User: The target is a Fis family transcriptional regulator from Gammaproteobacteria, possibly a single domain of it: MKKTDKKIENAIRIALTEVCDLALDEVPGFKWITHFVNYDAFPGSLIVVCVFATKSDLASALSTHHDDFLRTLITNKLSAANIQCKDSQQYVRFDSEETWEVQRYRLH

The starting nanobody, numbered sequentially along its chain, is: QVQLVESGGGLVQPRGSLRLSCAASGFTVSRYPMSWYRQAPGKEREMVSTIYVVNDLTNYSDSVKGRFTISRDNAKNTVYLHMNSLKPEDTAVYYCNAQNAKDTPWGQGTQVTVSS

Predicted complex (target, then binder):
Amino acid sequence: MKKTDKKIENAIRIALTEVCDLALDEVPGFKWITHFVNYDAFPGSLIVVCVFATKSDLASALSTHHDDFLRTLITNKLSAANIQCKDSQQYVRFDSEETWEVQRYRLH
Amino acid sequence: QVQLVESGGGLVQPRGSLRLSCAASGFTVSRYPMSWYRQAPGKEREMVSTIYVVNDLTNYSDSVKGRFTISRDNAKNTVYLHMNSLKPEDTAVYYCNAQNAKDTPWGQGTQVTVSS
Repeated sequence: MKKTDKKIENAIRIALTEVCDLALDEVPGFKWITHFVNYDAFPGSLIVVCVFATKSDLASALSTHHDDFLRTLITNKLSAANIQCKDSQQYVRFDSEETWEVQRYRLH
Repeated sequence: QVQLVESGGGLVQPRGSLRLSCAASGFTVSRYPMSWYRQAPGKEREMVSTIYVVNDLTNYSDSVKGRFTISRDNAKNTVYLHMNSLKPEDTAVYYCNAQNAKDTPWGQGTQVTVSS
């Protein structure tokens, strides 16, 4: 990993830690957040995944539009770290611990 | 004791406007996400809009986006729903509640009736 890639990785981790702390307080059923990135294709390769405890928690969050809030919060925190991603409908994904498969994100 | 009192409903013609108020006592509205819900006769209660603690970020159901605006006045401990371009489909009893607050009882709601 290049020096500049390590710097970007640290900025992403800091921004998403802030998102996680806020989402744990404001979004029922939210558990954790993670990201996947190929720095040779950054920023277009960035994927951010919000993970809920159960499928039911995820369904409830979507029906009450917490996904819109999470997309906005993530975009704002990344932008404050000078990380501009163009389409949060594409780079922000939602999953649950009951459906979690890491291979889903690594190969895509 | 925690109490929520909705007001401001009424009979209004299509394309009209109303402002609903949700006055809270026993807790501070600025510390919790606050939501408006509505329930039409024979239907389940549905979320309409939420205002979040962080940066007063908001969300809206698709049926009301662009027509309704949620806001909060922390000095009055009150949440508002500004409703514009009202349609008969908006006819319902409107309720507010705090998401993630423990044991927040429902208020009586306020009736909004949009004539057809």

Model: All structures and outcomes here come from computed predictions, not from measurements of binding.

User: The first trial is V53Y/N100Q. In the binder's CDR2, V53 hydrogen-bonds through its backbone to target E26. In CDR3, N100 hydrogen-bonds to the backbone of target D25 and rests on P28. What happens?

Model: Predicted affinity falls sharply. The variant has no reliable placement on the target, so neither edit can be singled out. The starting design remains the running best.

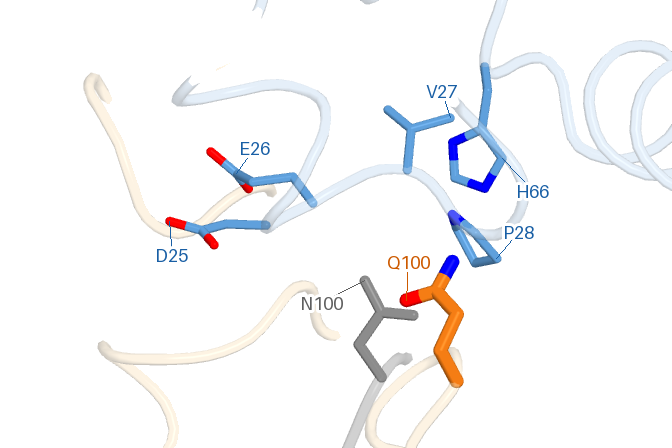
N100Q overlaid on the earlier pose near target D25, E26 and P28, with the old side chain gray, the new one orange and the target blue. The close-ups each come from a single predicted structure, whose polar contacts are dashed; some don't hold up in repeat predictions, and the text doesn't count them.

User: What about V54L/L57V/N59I, all in CDR2? V54 touches target L22, E26, F69 and L73 and bonds to E26 through its backbone. L57 lies against target F69 and T72, while N59 touches H65 and bonds to the T64 and H65 backbone.

Model: It is predicted to bind far more weakly, with an uncertain pose. Isoleucine cannot make asparagine's side-chain hydrogen bonds, though the other edits could also disturb the fit.

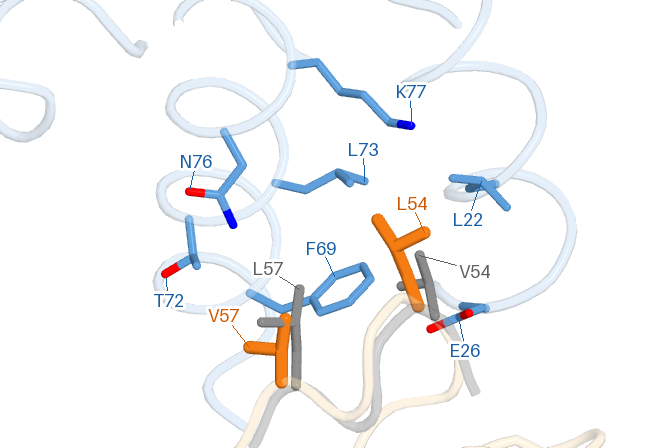
V54L and L57V beside target L22, F69, T72 and L73.

User: And P33Y/Y52G/N59Y? P33 in CDR1 touches target E26. Y52 in CDR2 contacts target E26, H66 and F69 and hydrogen-bonds to H66. N59 holds the target backbone at T64 and H65.

Model: Predicted affinity is lower, and no dependable pose emerges. Glycine removes a broadly contacting ring, which the tyrosines added elsewhere may be unable to replace.

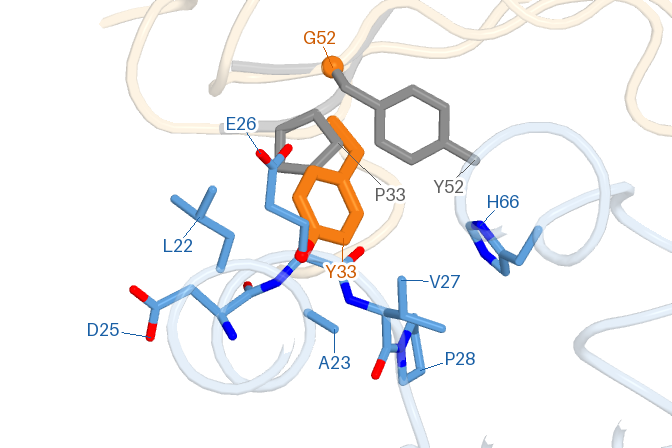
P33Y and Y52G overlaid on the earlier pose near target E26 and H66.

User: How does Y52W/N100M fare? Y52 meets target E26, H66 and F69, and N100 meets target D25 and P28.

Model: This pair is predicted to bind much more weakly, and its position is unresolved. Both edits remove a hydrogen-bonding group, but their effects cannot be separated here.

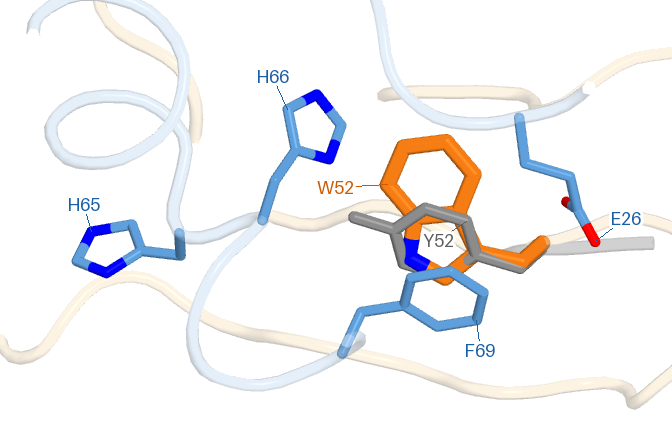
Y52W overlaid on the earlier pose near target E26, H66 and F69.

User: Next is P33A/V53L/N59D. P33 and V53 both contact target E26, and N59 bonds to the target's T64 and H65 backbone.

Model: Predicted affinity drops steeply, with no trustworthy pose. Aspartate loses asparagine's hydrogen-bond donor and brings negative charge near target D68, a possible but untested cause.

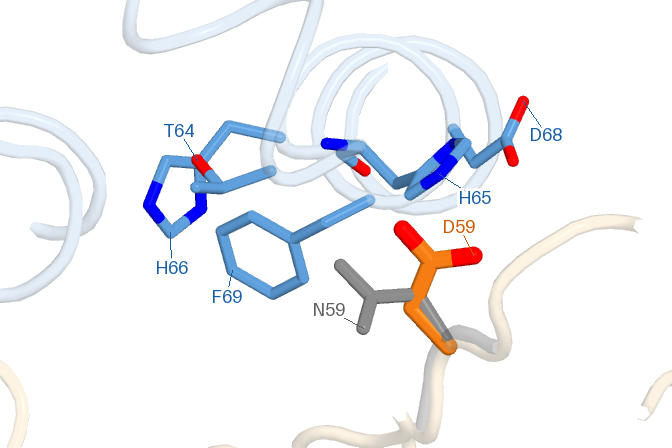
N59D overlaid on the earlier pose near target T64, H65 and D68.

User: What does P33V/Y52L/L57F do? P33 touches target E26, Y52 spans target E26, H66 and F69, and L57 meets F69 and T72.

Model: Predicted affinity is much lower, and the binder cannot be placed with confidence. Leucine lacks tyrosine's flat ring and hydroxyl, which may matter, although it changes alongside other residues.

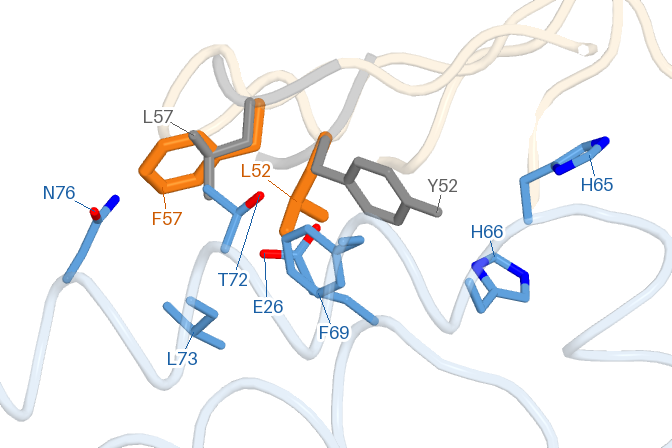
Y52L and L57F overlaid on the earlier pose near target H66, F69 and T72.

User: And P33A alone, where the proline rests against target E26?

Model: Predicted affinity is about the same, so the starting design stays. A33 only grazes target E26, while binder V53 gains contact with it and binder N100 loses contact with target P28. The proline ring seems dispensable.

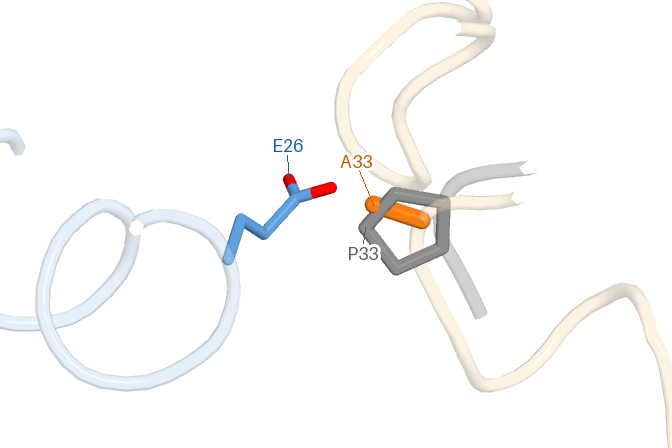
P33A beside target E26.

User: What about V53S/N59Y? V53 has its backbone bond to target E26, and N59 its bonds to target T64 and H65.

Model: The variant is predicted to bind far more weakly and has no well-defined pose. Tyrosine may be too bulky for asparagine's place, but serine's part is unknown.

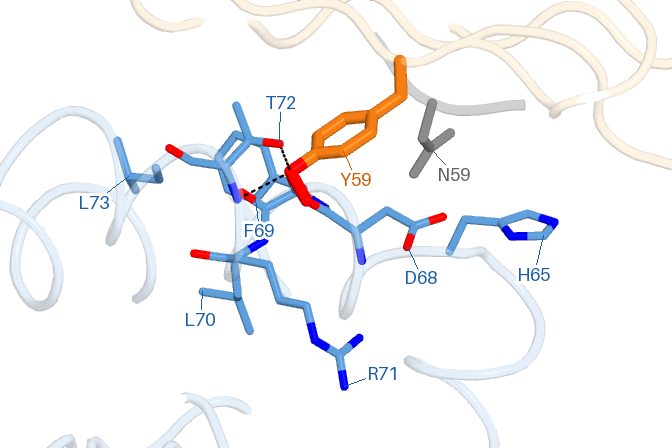
N59Y near target H65, D68 and F69.

User: How about V53K, at that same valine whose backbone bonds to target E26?

Model: Predicted affinity rises, and V53K becomes the running best. K53 keeps the backbone bond, lies against target E26 and forms a salt bridge with target D25. Binder Q99 also gains packing against target H66. A long, positive side chain probably suits this acidic stretch of helix.

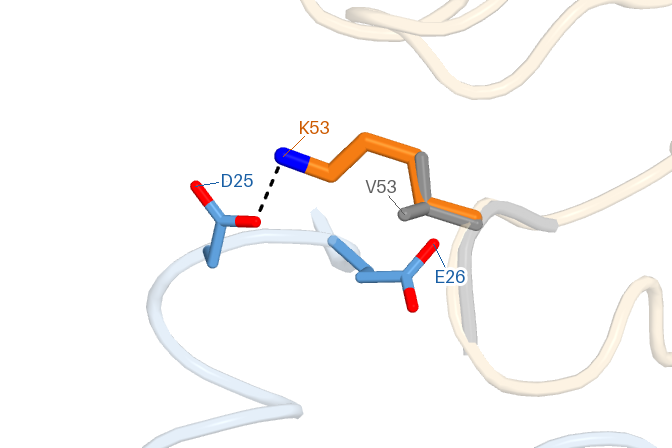
V53K beside target D25 and E26.

User: On that design, what does N100M do? The asparagine bonds to the backbone of target D25 and touches P28.

Model: Predicted affinity falls a long way, and the pose becomes uncertain. The hydrogen bond may matter in this particular sequence, but there are no reliable contacts to confirm that.

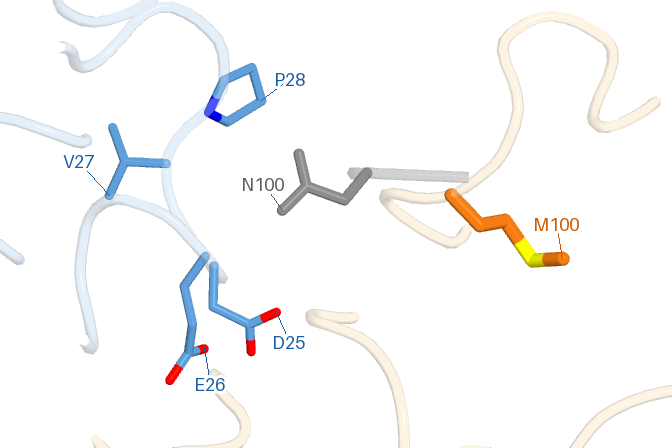
N100M near target D25, E26, V27 and P28.

User: And Q99V in CDR3? The glutamine touches target H66 and hydrogen-bonds to it.

Model: It is predicted to bind more tightly, so Q99V joins V53K in the running best. V99 leaves target H66 and sits against P28. Binder V54 loses its packing against target E26, binder N59 its bond to target T64, and binder S61 its contact with target H65. A small hydrophobic side chain may suit the proline ring, though the contacts only partly explain the gain.

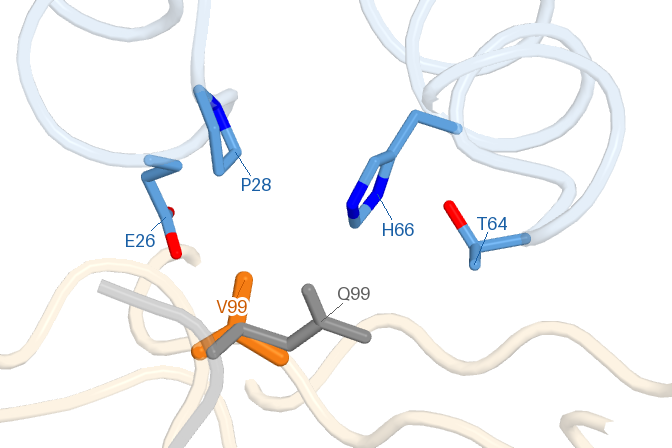
Q99V near target P28 and H66.

User: Next is L57M/N59H/N100I. L57 touches target F69 and T72, N59 bonds to the target's H65 backbone, and N100 contacts target D25 and P28.

Model: Predicted affinity is far lower. M57 keeps the leucine's partners, H59 moves to target D68 and F69 and bonds to their backbone, and I100 lies against target D25, E26 and P28 without the hydrogen bond. Losing the original bonds may cost more than the new contacts return, but no edit is isolated.

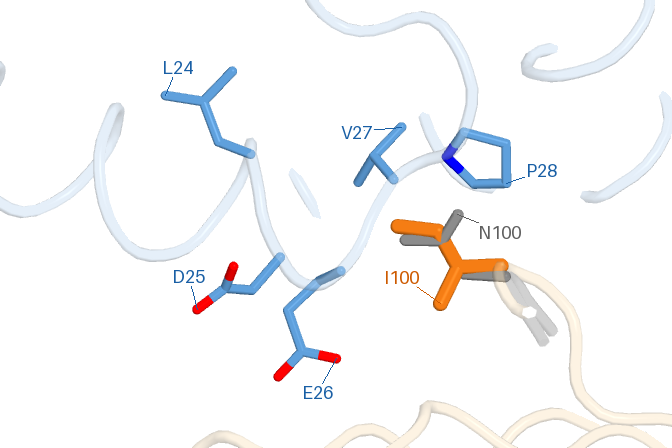
N100I beside target D25, E26 and P28.

User: What about L57M/T104A? L57 rests on target F69 and T72, while T104 in CDR3 has no lasting target contact.

Model: Predicted affinity is higher, and both edits enter the running best. M57 touches target F69 and T72 and also reaches L73, while A104 makes no consistent contact. Flexible methionine may fit this largely hydrophobic helix face better, though T104A could contribute indirectly.

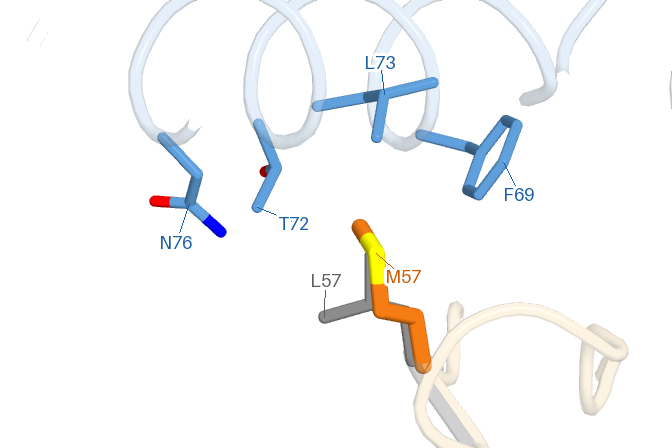
L57M beside target F69, T72 and L73.

User: And K53L? The lysine forms a salt bridge with target D25, touches E26 and bonds to it through its backbone.

Model: The design is predicted to bind more weakly, so lysine stays. L53 preserves the contacts with target E26 but loses the salt bridge, which suggests that the charge is what lysine adds.

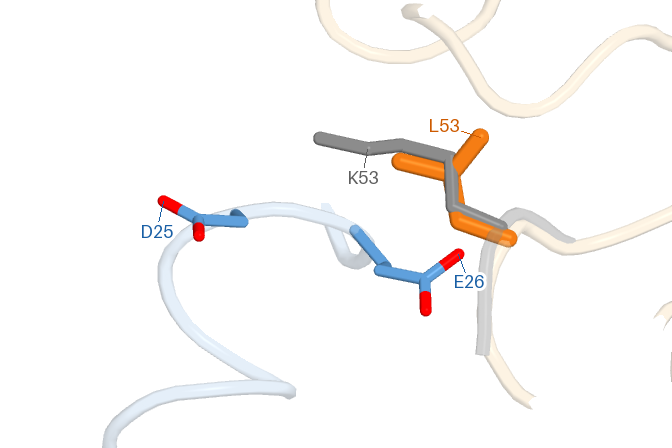
K53L beside target D25 and E26.

User: How does Y52K/N100R fare? Y52 contacts target E26, H66 and F69, and N100 contacts target D25 and P28.

Model: Predicted affinity plunges, and no credible pose is found. Positive charge near the target's acidic residues apparently does not make up for the replaced side chains, though either edit could be responsible.

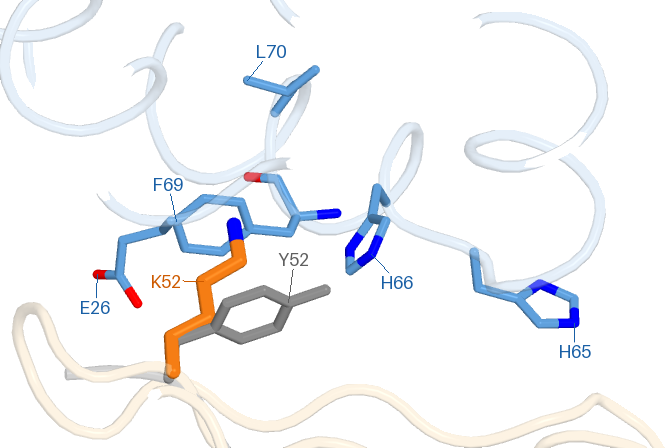
Y52K overlaid on the earlier pose near target E26, H66 and F69.

User: What about Y52I alone, replacing the tyrosine that bonds to target H66 and touches E26 and F69?

Model: It is predicted to bind much more weakly, with its placement in doubt. Branched isoleucine offers neither a ring nor a hydrogen-bonding group, so hydrophobicity alone seems insufficient here.

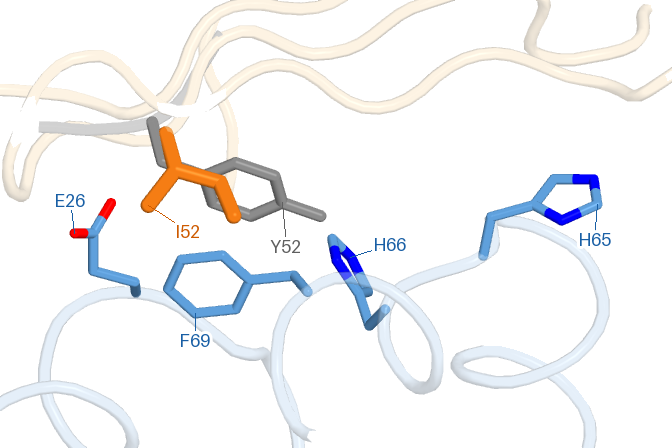
Y52I overlaid on the earlier pose near target E26, H66 and F69.

User: Next is P33G/N55D/N100M. P33 touches target E26, N55 in CDR2 has no persistent target contact, and N100 bonds to the target's D25 backbone and touches P28.

Model: Predicted affinity rises, and all three edits pass into the running best. M100 lies along target D25, E26, V27 and P28. G33 only brushes target E26, D55 has no regular contact, and binder V54 regains its packing against target E26.

N100M alone greatly lowered predicted affinity earlier, so its effect seems to depend on its surroundings. G33 or V99 might make room for methionine, but no edit can take the credit alone.

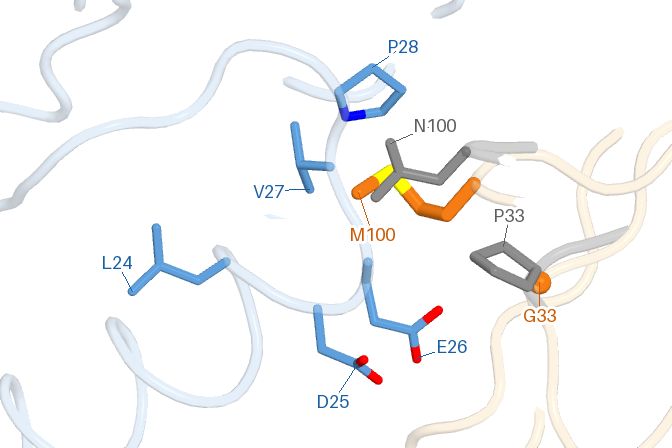
N100M and P33G near target D25, E26, V27 and P28.

User: And Y52W alone? The tyrosine still touches target E26, H66 and F69 and hydrogen-bonds to H66.

Model: Predicted affinity is much lower. W52 touches the same target residues plus H65, but the bond to H66 disappears and the pose shifts. Binder K53 and N59 gain hydrogen bonds to the target's D25 backbone and T72, respectively. However, binder M47 loses contact with target T64, binder N59 its bond to target H65, and binder V99 its contact with target P28. The larger ring probably displaces the binder.

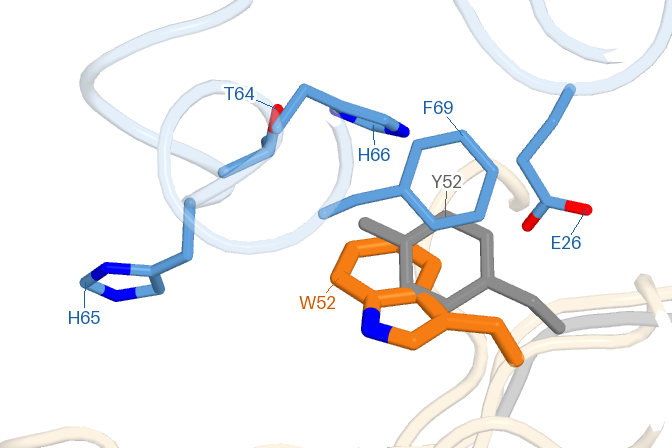
Y52W beside target E26, H65, H66 and F69.

User: What does Y52S do at that tyrosine, amid target E26, H66 and F69?

Model: Predicted affinity falls sharply, leaving no convincing pose. Serine has a hydroxyl, but is probably too short to reach target H66 or fill the ring's space.

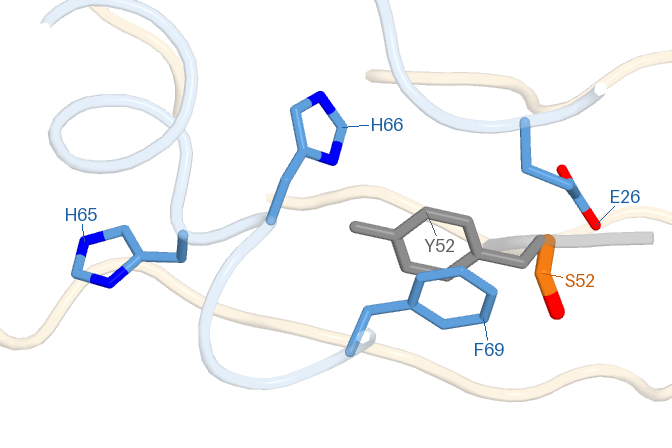
Y52S overlaid on the earlier pose near target E26, H66 and F69.

User: Which design is best overall?

Model: It carries P33G/V53K/N55D/L57M/Q99V/N100M/T104A. It is predicted to bind far more tightly than the start, with a confidently modelled interface.

Its sequence is: QVQLVESGGGLVQPRGSLRLSCAASGFTVSRYGMSWYRQAPGKEREMVSTIYKVDDMTNYSDSVKGRFTISRDNAKNTVYLHMNSLKPEDTAVYYCNAVMAKDAPWGQGTQVTVSS

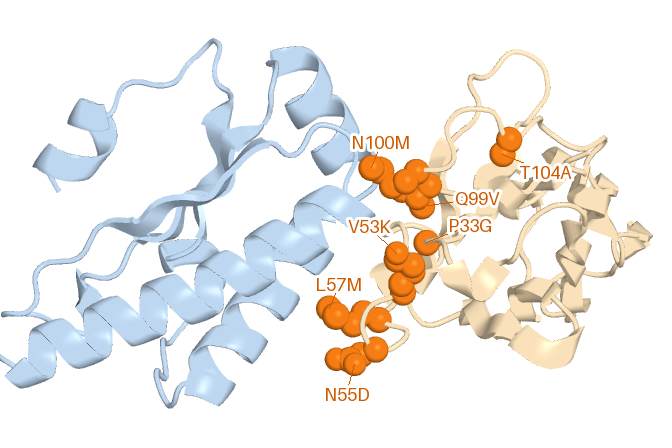
The final complex, with the target pale blue, the binder pale orange and side chains that differ from the start as orange spheres.

User: What does this target want from a binder?

Model: The predictions favor tyrosine at binder position 52, with its ring against target E26, H66 and F69 and a hydrogen bond to H66. Smaller, aliphatic and larger aromatic replacements all lower predicted affinity. Position 53 favors lysine, whose positive charge pairs with target D25.

Hydrophobic side chains surround these. Binder V54 meets target L22, E26 and F69, binder M57 meets target F69 and T72, and framework M47 meets target T64 and H65. In CDR3, V99 sits against target P28 and M100 covers target D25 through P28, although methionine is favored there only in the company of other edits. Position 33 tolerates a small residue.

The predictions argue against replacing Y52, removing the charge at 53, or assuming that extra contacts mean a better fit. They also favor keeping binder N59 bonded to the target's H65 backbone, with less certainty, since it was only ever changed alongside other residues.